# Shaping a minibinder for a bacterial cupin

The target is a bacterial cupin type-2 domain-containing protein: MQMTVMTLQPGEDIGLELRTTTDQFLRVEQGSGIVMMGDSEEDLDFQQRVEDDFAIFIPAGKWHNLRNDSDVPLKLYSIYTPVEHPHGTVHKTREEGILHDHDH

The starting minibinder has 66 residues: EELLKTFEIEPPDEFKKIFSDFPGFDDSHYLVLEIYEDGFKIIIKDKETGEVVYEEIKDKKIIVIP

Computed backbone of the complex, before any changes:
Amino acid sequence: MQMTVMTLQPGEDIGLELRTTTDQFLRVEQGSGIVMMGDSEEDLDFQQRVEDDFAIFIPAGKWHNLRNDSDVPLKLYSIYTPVEHPHGTVHKTREEGILHDHDH
Amino acid sequence: EELLKTFEIEPPDEFKKIFSDFPGFDDSHYLVLEIYEDGFKIIIKDKETGEVVYEEIKDKKIIVIP
């Protein structure tokens, strides 16, 4: 069980991500944006707008991103289903142009 | 309406402020989120009895990834 809080400034996103062993619940507390998802990182063919008070349920194994395409900050919180190894499959590094060590 | 997923969580105190419509969590409560295709439910339960002490339904306020 993990919980995080984030603020995305206008034009920012959470970064393209895949989690293979956790389901996620995201809740927009303030602002609006666009959620993008797909079965591959190259083809995020599912796109929907979200606004404050909306939630997003992301099953394990889906590539996803959430971008603040508005003029105001987007505030959200996230809840993850616990797994046996809580560090997950995503390694956080500061050097990539994309959060997931994917460089294009 | 079918239940897709349940999250059960004891959030830290900082998180409890996010639910400003509820009188706050203490050590006797925990949060339950029930995810449905067309909405979700926010539930506060007593840890010892399992009784629901707060419930809020968010109809159509969810994107469920297929």
């Amino acid at each position: 069980m993990q919980m995080t809080v984030m603020t995305l400034q206008p034009g920012e996103d959470i970064g393209l991500e895949l989690r293979t062993t956790t389901d996620q619940f995201l809740r927009v507390e303030q602002g609006s944006g666009i959620v993008m998802m797909g079965d591959s990182e190259e083809d995020l063919d599912f796109q929907q707008r979200v606004e404050d008070d909306f939630a997003i349920f992301i099953p394990a194994g889906k590539w996803h991103n959430l971008r603040n395409d508005s003029d105001v900050p987007l505030k959200l919180y996230s809840i993850y289903t616990p797994v046996e190894h809580p560090h997950g499959t995503v390694h956080k590094t500061r050097e990539e142009g994309i959060l997931h060590d994917h460089d294009h | 309406e079918e239940l897709l997923k349940t999250f059960e969580i004891e959030p830290p105190d900082e998180f409890k402020k996010i639910f400003s419509d509820f009188p706050g969590f203490d050590d006797s409560h925990y949060l339950v989120l029930e995810i449905y295709e067309d909405g979700f439910k926010i539930i506060i339960k007593d840890k010892e009895t399992g009784e629901v002490v707060y419930e809020e339904i968010k109809d159509k306020k969810i994107i469920v990834i297929p």

The site lies mostly along the target's β-strands. The binder's sheet covers a hydrophobic patch around target Phe25, Phe57 and Ile79, while its helix rests against target Met3 and Tyr77. Its C-terminal tail runs past target Asp53, pairs with the backbone of Ala55 and Phe57, and ends near Phe46.

All structures and outcomes here are computed, and none has been confirmed by experiment. Each variant is built from, and compared with, the best design so far, called the working design.

## The tail and the neighboring sheet

What happens when I18M and I63F are made together? Binder Ile18 touches target Glu29 and Tyr77, while binder Ile63 nestles against target Phe46, Gln48 and Val50 and forms backbone hydrogen bonds with Ala55 and Phe57. Predicted affinity is lower. Met18 adds target Val5, but Phe63 only grazes the target, and its backbone bonds are gone. The ring is probably too bulky here, though the two substitutions cannot be judged separately.

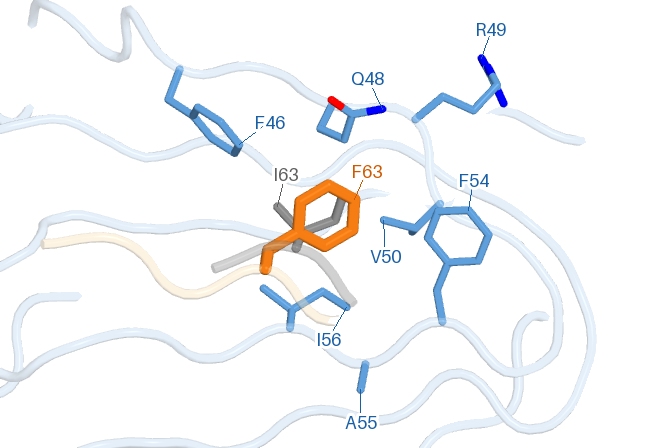
I63F, with the old side chain in gray, the new one in orange, and target residues including Phe46, Gln48 and Val50 in blue. Here and below, any dashes link polar atoms that lie close in one sampled model; some don't hold up in repeat predictions, and the text doesn't count them.

How does F40V fare? Binder Phe40, in the third strand, lies against target Phe25, Arg27 and Ala55. The variant ranks lower. Valine hardly reaches the surface, and binder Lys5 loses its salt bridge to target Asp23, suggesting that the large ring helps seat the sheet.

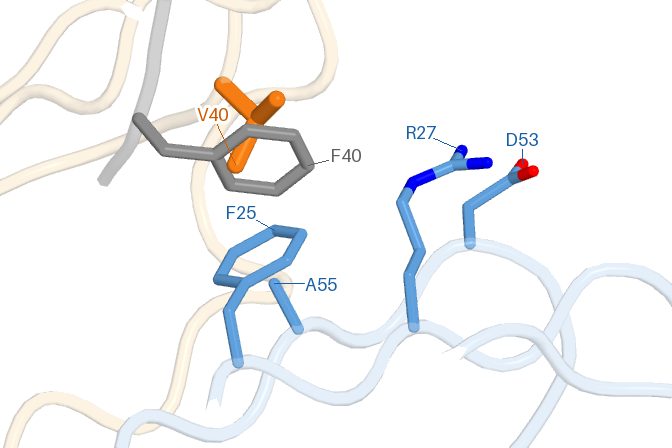
F40V beside target Phe25, Arg27, Asp53 and Ala55.

What does I65P do to the tail? Binder Ile65 contacts target Met37, Phe46, Ile58, Pro59 and Lys62, and shares a backbone hydrogen bond with Phe57. The substitution is predicted to strengthen binding and enters the working design. Proline, which has no backbone NH, gives up that bond and the Ile58 contact, while binder Ile63 gains target Phe54 and Ile56. A stiffer, better-seated tail may more than repay the lost bond.

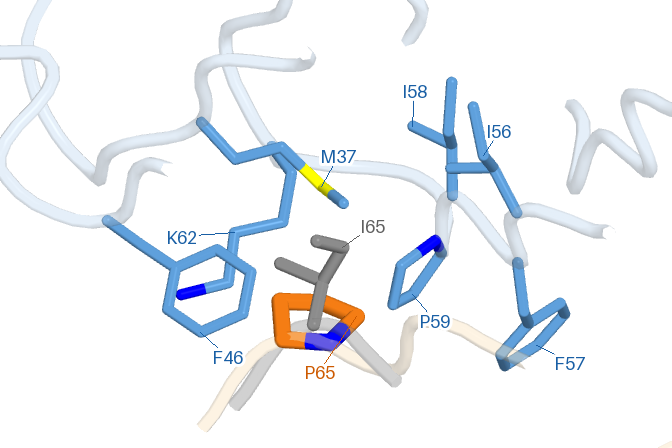
I65P among target Met37, Phe46, Phe57, Pro59 and Lys62.

With Pro65 in place, what is the effect of F40V? Binder Phe40 still meets target Phe25, Arg27 and Ala55. Predicted binding is again reduced. Valine makes only glancing contact and the binder's Lys5 salt bridge disappears as before, so the new tail does not seem to make up for the missing ring.

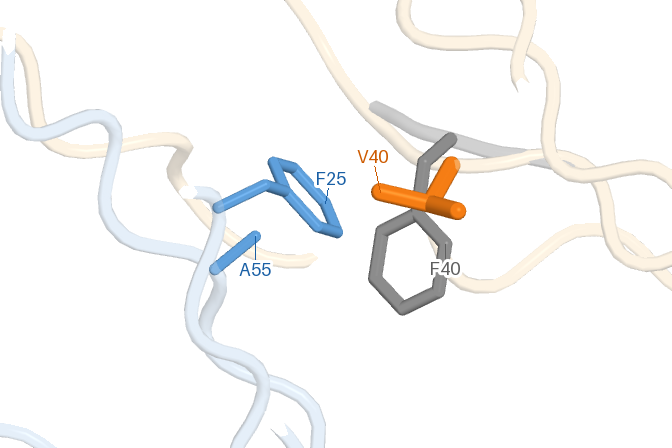
F40V near target Phe25 and Ala55, with the old binder laid onto the new pose.

And if E8D accompanies F40V? Binder Glu8 merely brushes target Met1, whereas Phe40 sits against target Phe25, Arg27 and Ala55. This pair ranks lower too. Asp8 stays peripheral, and Val40 scarcely reaches target Arg27 and Ala55. Given its effect alone, valine is the likely cause.

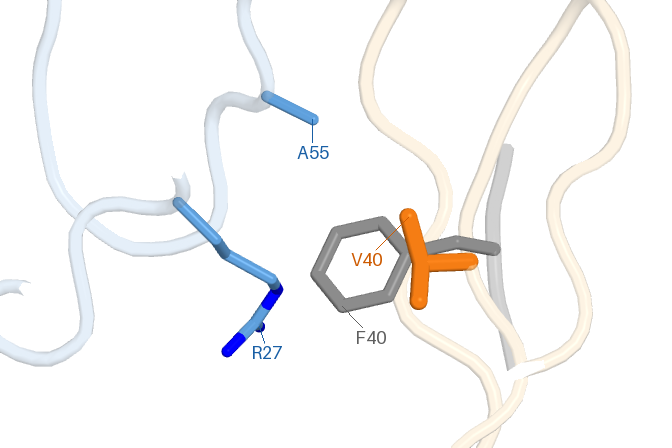
F40V near target Arg27 and Ala55, with the old binder superimposed on the new pose.

## Across the helix, sheet and tail

What follows from F15S in the helix? In the working design, binder Phe15 covers target Met3, Thr4 and Val5. The change is predicted to diminish binding. Serine makes no lasting contact, presumably because it is too short and polar to cover this largely hydrophobic stretch.

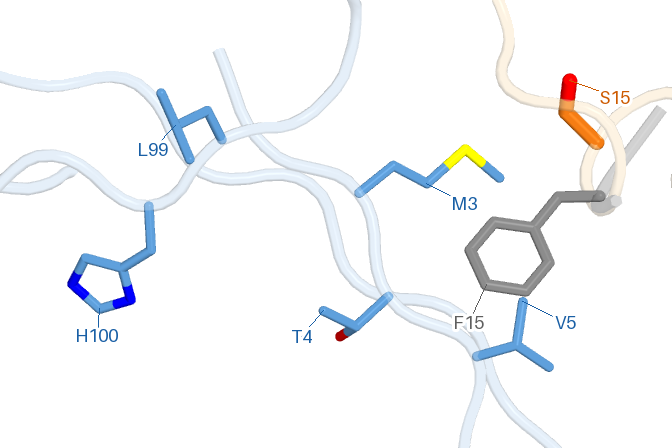
F15S with target residues including Met3, Thr4 and Val5.

How does the interface respond to I35M with K61W? Binder Ile35 touches target Phe25 and Phe57. Binder Lys61 forms a salt bridge with target Asp53, leans on Phe54 and pairs with the backbone of Ala55. Predicted affinity is far lower, and the binder shifts on the target. Met35 keeps only Phe57, while Trp61 moves to target Phe25, Ala55 and Phe57. Losing the lysine's polar contacts may let the binder slide, although Met35 could contribute.

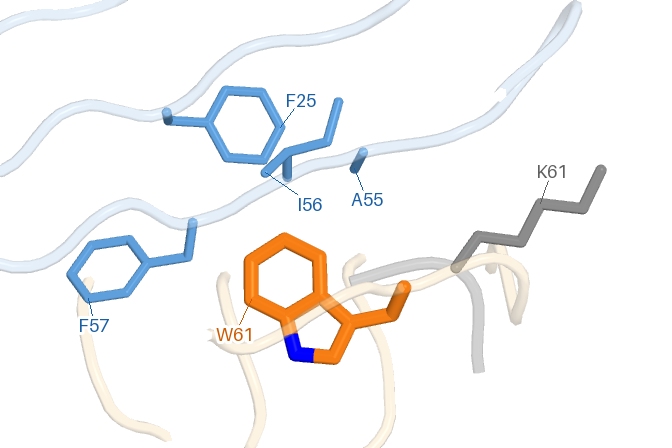
K61W against target Phe25, Ala55, Ile56 and Phe57, with the old binder overlaid on the new pose.

What about I63L? Binder Ile63 now touches target Phe46, Gln48, Val50, Phe54 and Ile56. Predicted binding is essentially unchanged, and isoleucine stays. Leucine drops Phe54 and Ile56 but preserves the other contacts and the backbone hydrogen bonds. An aliphatic side chain of the same size apparently fits where phenylalanine does not.

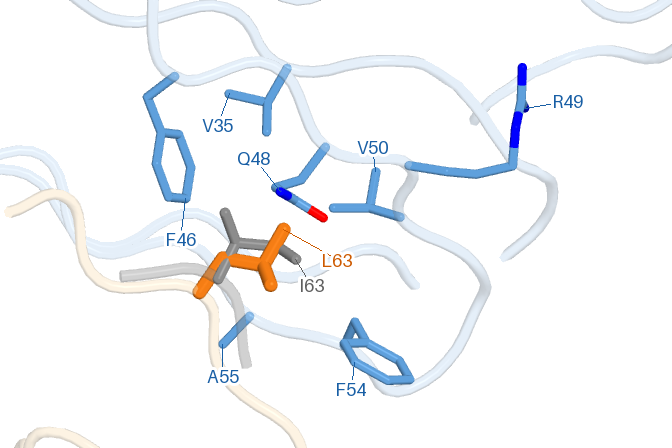
I63L among target Phe46, Gln48, Val50 and Phe54.

Where does pairing E8T with I35V lead? Binder Glu8 skims target Met1, and binder Ile35 sits against target Phe25 and Phe57. The variant ranks higher and becomes the working design. Both new residues keep their predecessors' contacts, while binder Lys5 gains target Thr81 and a hydrogen bond to the backbone of Pro82. The smaller valine may let the sheet settle, but neither substitution can be credited alone.

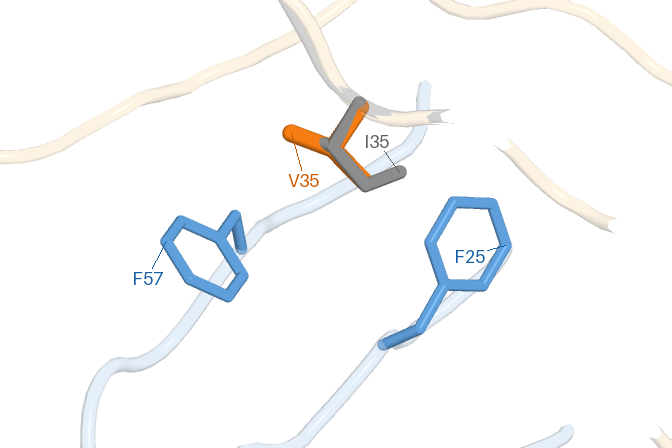
I35V facing target Phe25 and Phe57.

What does P66E do at the tip of the tail? Binder Pro66 rests on target Phe46, and its backbone hydrogen-bonds to target Lys62. The substitution is predicted to weaken binding greatly. Glu66 holds no stable contact, and the helix's contacts rearrange as well. A flexible, charged side chain is probably a poor replacement for a compact ring lying on an aromatic surface.

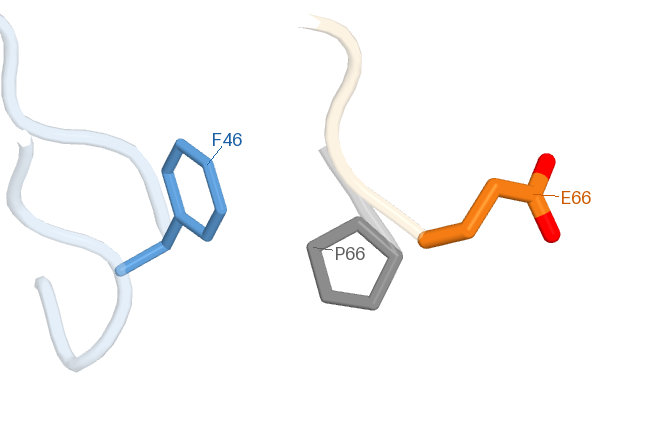
P66E near target Phe46.

## Around target Met3 and Tyr77

How do F15M and F19Q work out together? Binder Phe15 spans target Met3, Thr4 and Val5, and binder Phe19 touches target Met3 and Tyr77. Predicted binding is reduced. Met15 retains only Met3 and Gln19 disengages, although binder Asp21 gains a salt bridge to target Arg27. Thinner hydrophobic cover is the likely cost, with each substitution's share unknown.

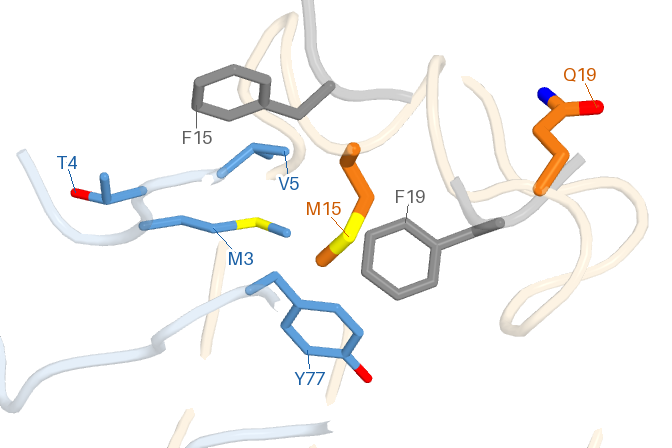
F15M and F19Q opposite target Met3, Thr4, Val5 and Tyr77.

What comes of E1G plus L33M? Binder Glu1 has no persistent partner on the target, and binder Leu33 touches target Phe25. The pair is predicted to boost binding, and both are carried forward. Gly1 remains off the interface, while Met33 keeps Phe25 and extends to target Tyr77. A longer, flexible side chain linking these rings is a plausible explanation, though a role for Gly1 cannot be excluded.

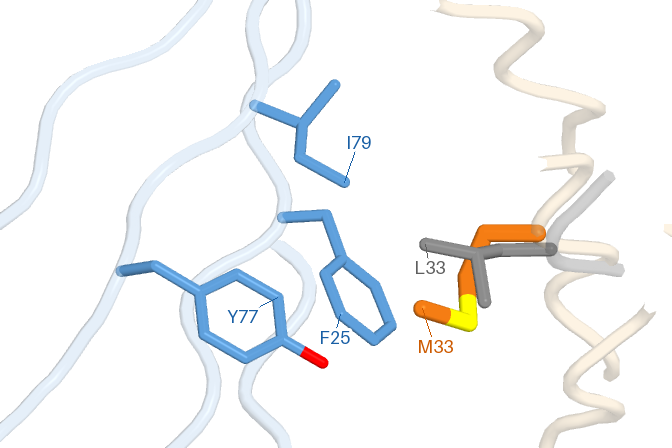
L33M with target Phe25, Tyr77 and Ile79.

## The polar edges

Does T8I make a difference? Binder Thr8, in the first strand, has no consistent contact with the target. The variant ranks about the same, so threonine remains. Isoleucine finds no partner either, which suggests that this side chain contributes little to the interface.

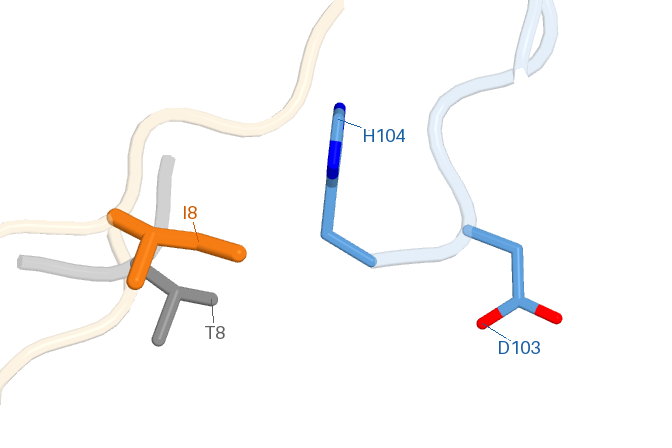
T8I with target Asp103 and His104.

What does K61W do on its own? Binder Lys61 has its salt bridge to target Asp53, along with contact to Phe54 and a backbone bond to Ala55. Predicted affinity is much lower. Tryptophan keeps Phe54 and the backbone bond but loses Asp53, and binder Lys58 also lies less snugly against that aspartate. The positive charge seems important here, and tryptophan's bulk may add to the cost.

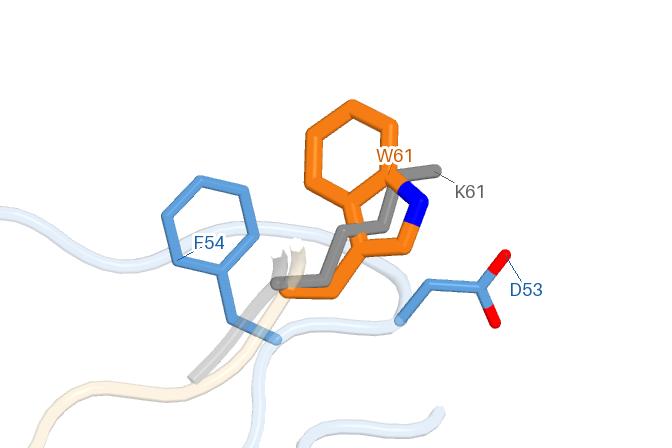
K61W beside target Asp53 and Phe54.

How does F15L combined with K61V compare? Binder Phe15 now contacts target Met3 and Tyr77, while Lys61 engages target Asp53, Phe54 and Ala55. This variant ranks far lower. Leu15 keeps the same partners, but Val61 touches only Ala55. Binder Lys60 takes over the backbone bond and binder Ile62 replaces Ile63 against target Phe46, as if the tail had slipped by one residue. The lost salt bridge is again the likeliest cause, although Leu15 may play a part.

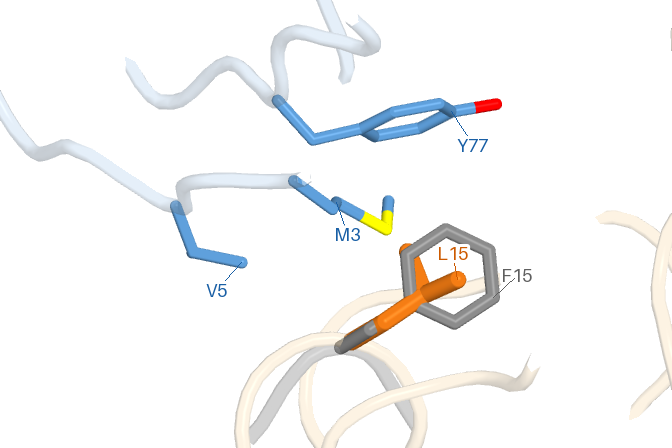
F15L near target Met3, Val5 and Tyr77.

What is the effect of K5R? Binder Lys5 forms a salt bridge with target Asp23 and lies along Phe57 and Thr81. Predicted binding is about unchanged, and the working design keeps lysine. Arginine preserves the bridge and adds a hydrogen bond to the backbone of target Pro82. Either long, positive side chain appears to serve.

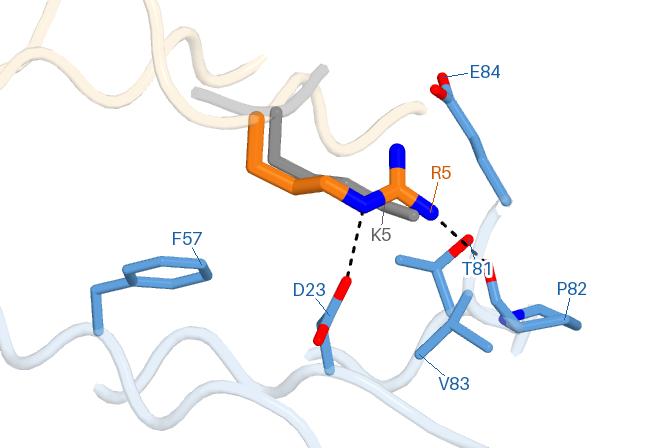
K5R among target Asp23, Phe57, Thr81 and Pro82.

## The whole interface

The best design overall carries E1G, E8T, L33M, I35V and I65P. It ranks far higher than the starting design, and its interface is predicted with confidence.

Its sequence is: GELLKTFTIEPPDEFKKIFSDFPGFDDSHYLVMEVYEDGFKIIIKDKETGEVVYEEIKDKKIIVPP

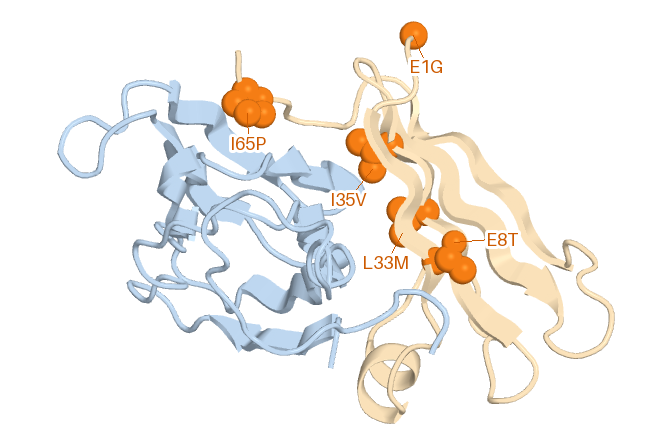
The final complex, with the target in pale blue, the binder in pale orange, and side chains that differ from the start as orange spheres.

Against this target, the predictions favor a broad hydrophobic face with side chains sized to fit. Binder Phe40 reaches target Phe25, Arg27 and Ala55, while binder Phe15 and Phe19 cover the region of target Met3 and Tyr77. Methionine at binder position 33 and valine at 35 suit the aromatic patch, though each arrives with a second substitution. Binder Phe7 and Ile9 also make extensive contact, but no variant tests them.

Along the tail, the predictions favor backbone pairing with target Ala55 and Phe57, isoleucine or leucine at binder position 63, and prolines at 65 and 66 against target Phe46. At the edges they favor positive charge: lysine at 61 opposite target Asp53, and lysine or arginine at 5 opposite target Asp23. Binder position 8 appears tolerant.

The changes to avoid are small side chains at binder positions 15 and 40 and, on evidence from paired substitutions only, a polar residue at 19 or an aromatic ring at 63. The largest predicted losses accompany an uncharged replacement for binder Lys61 or a glutamate in place of binder Pro66.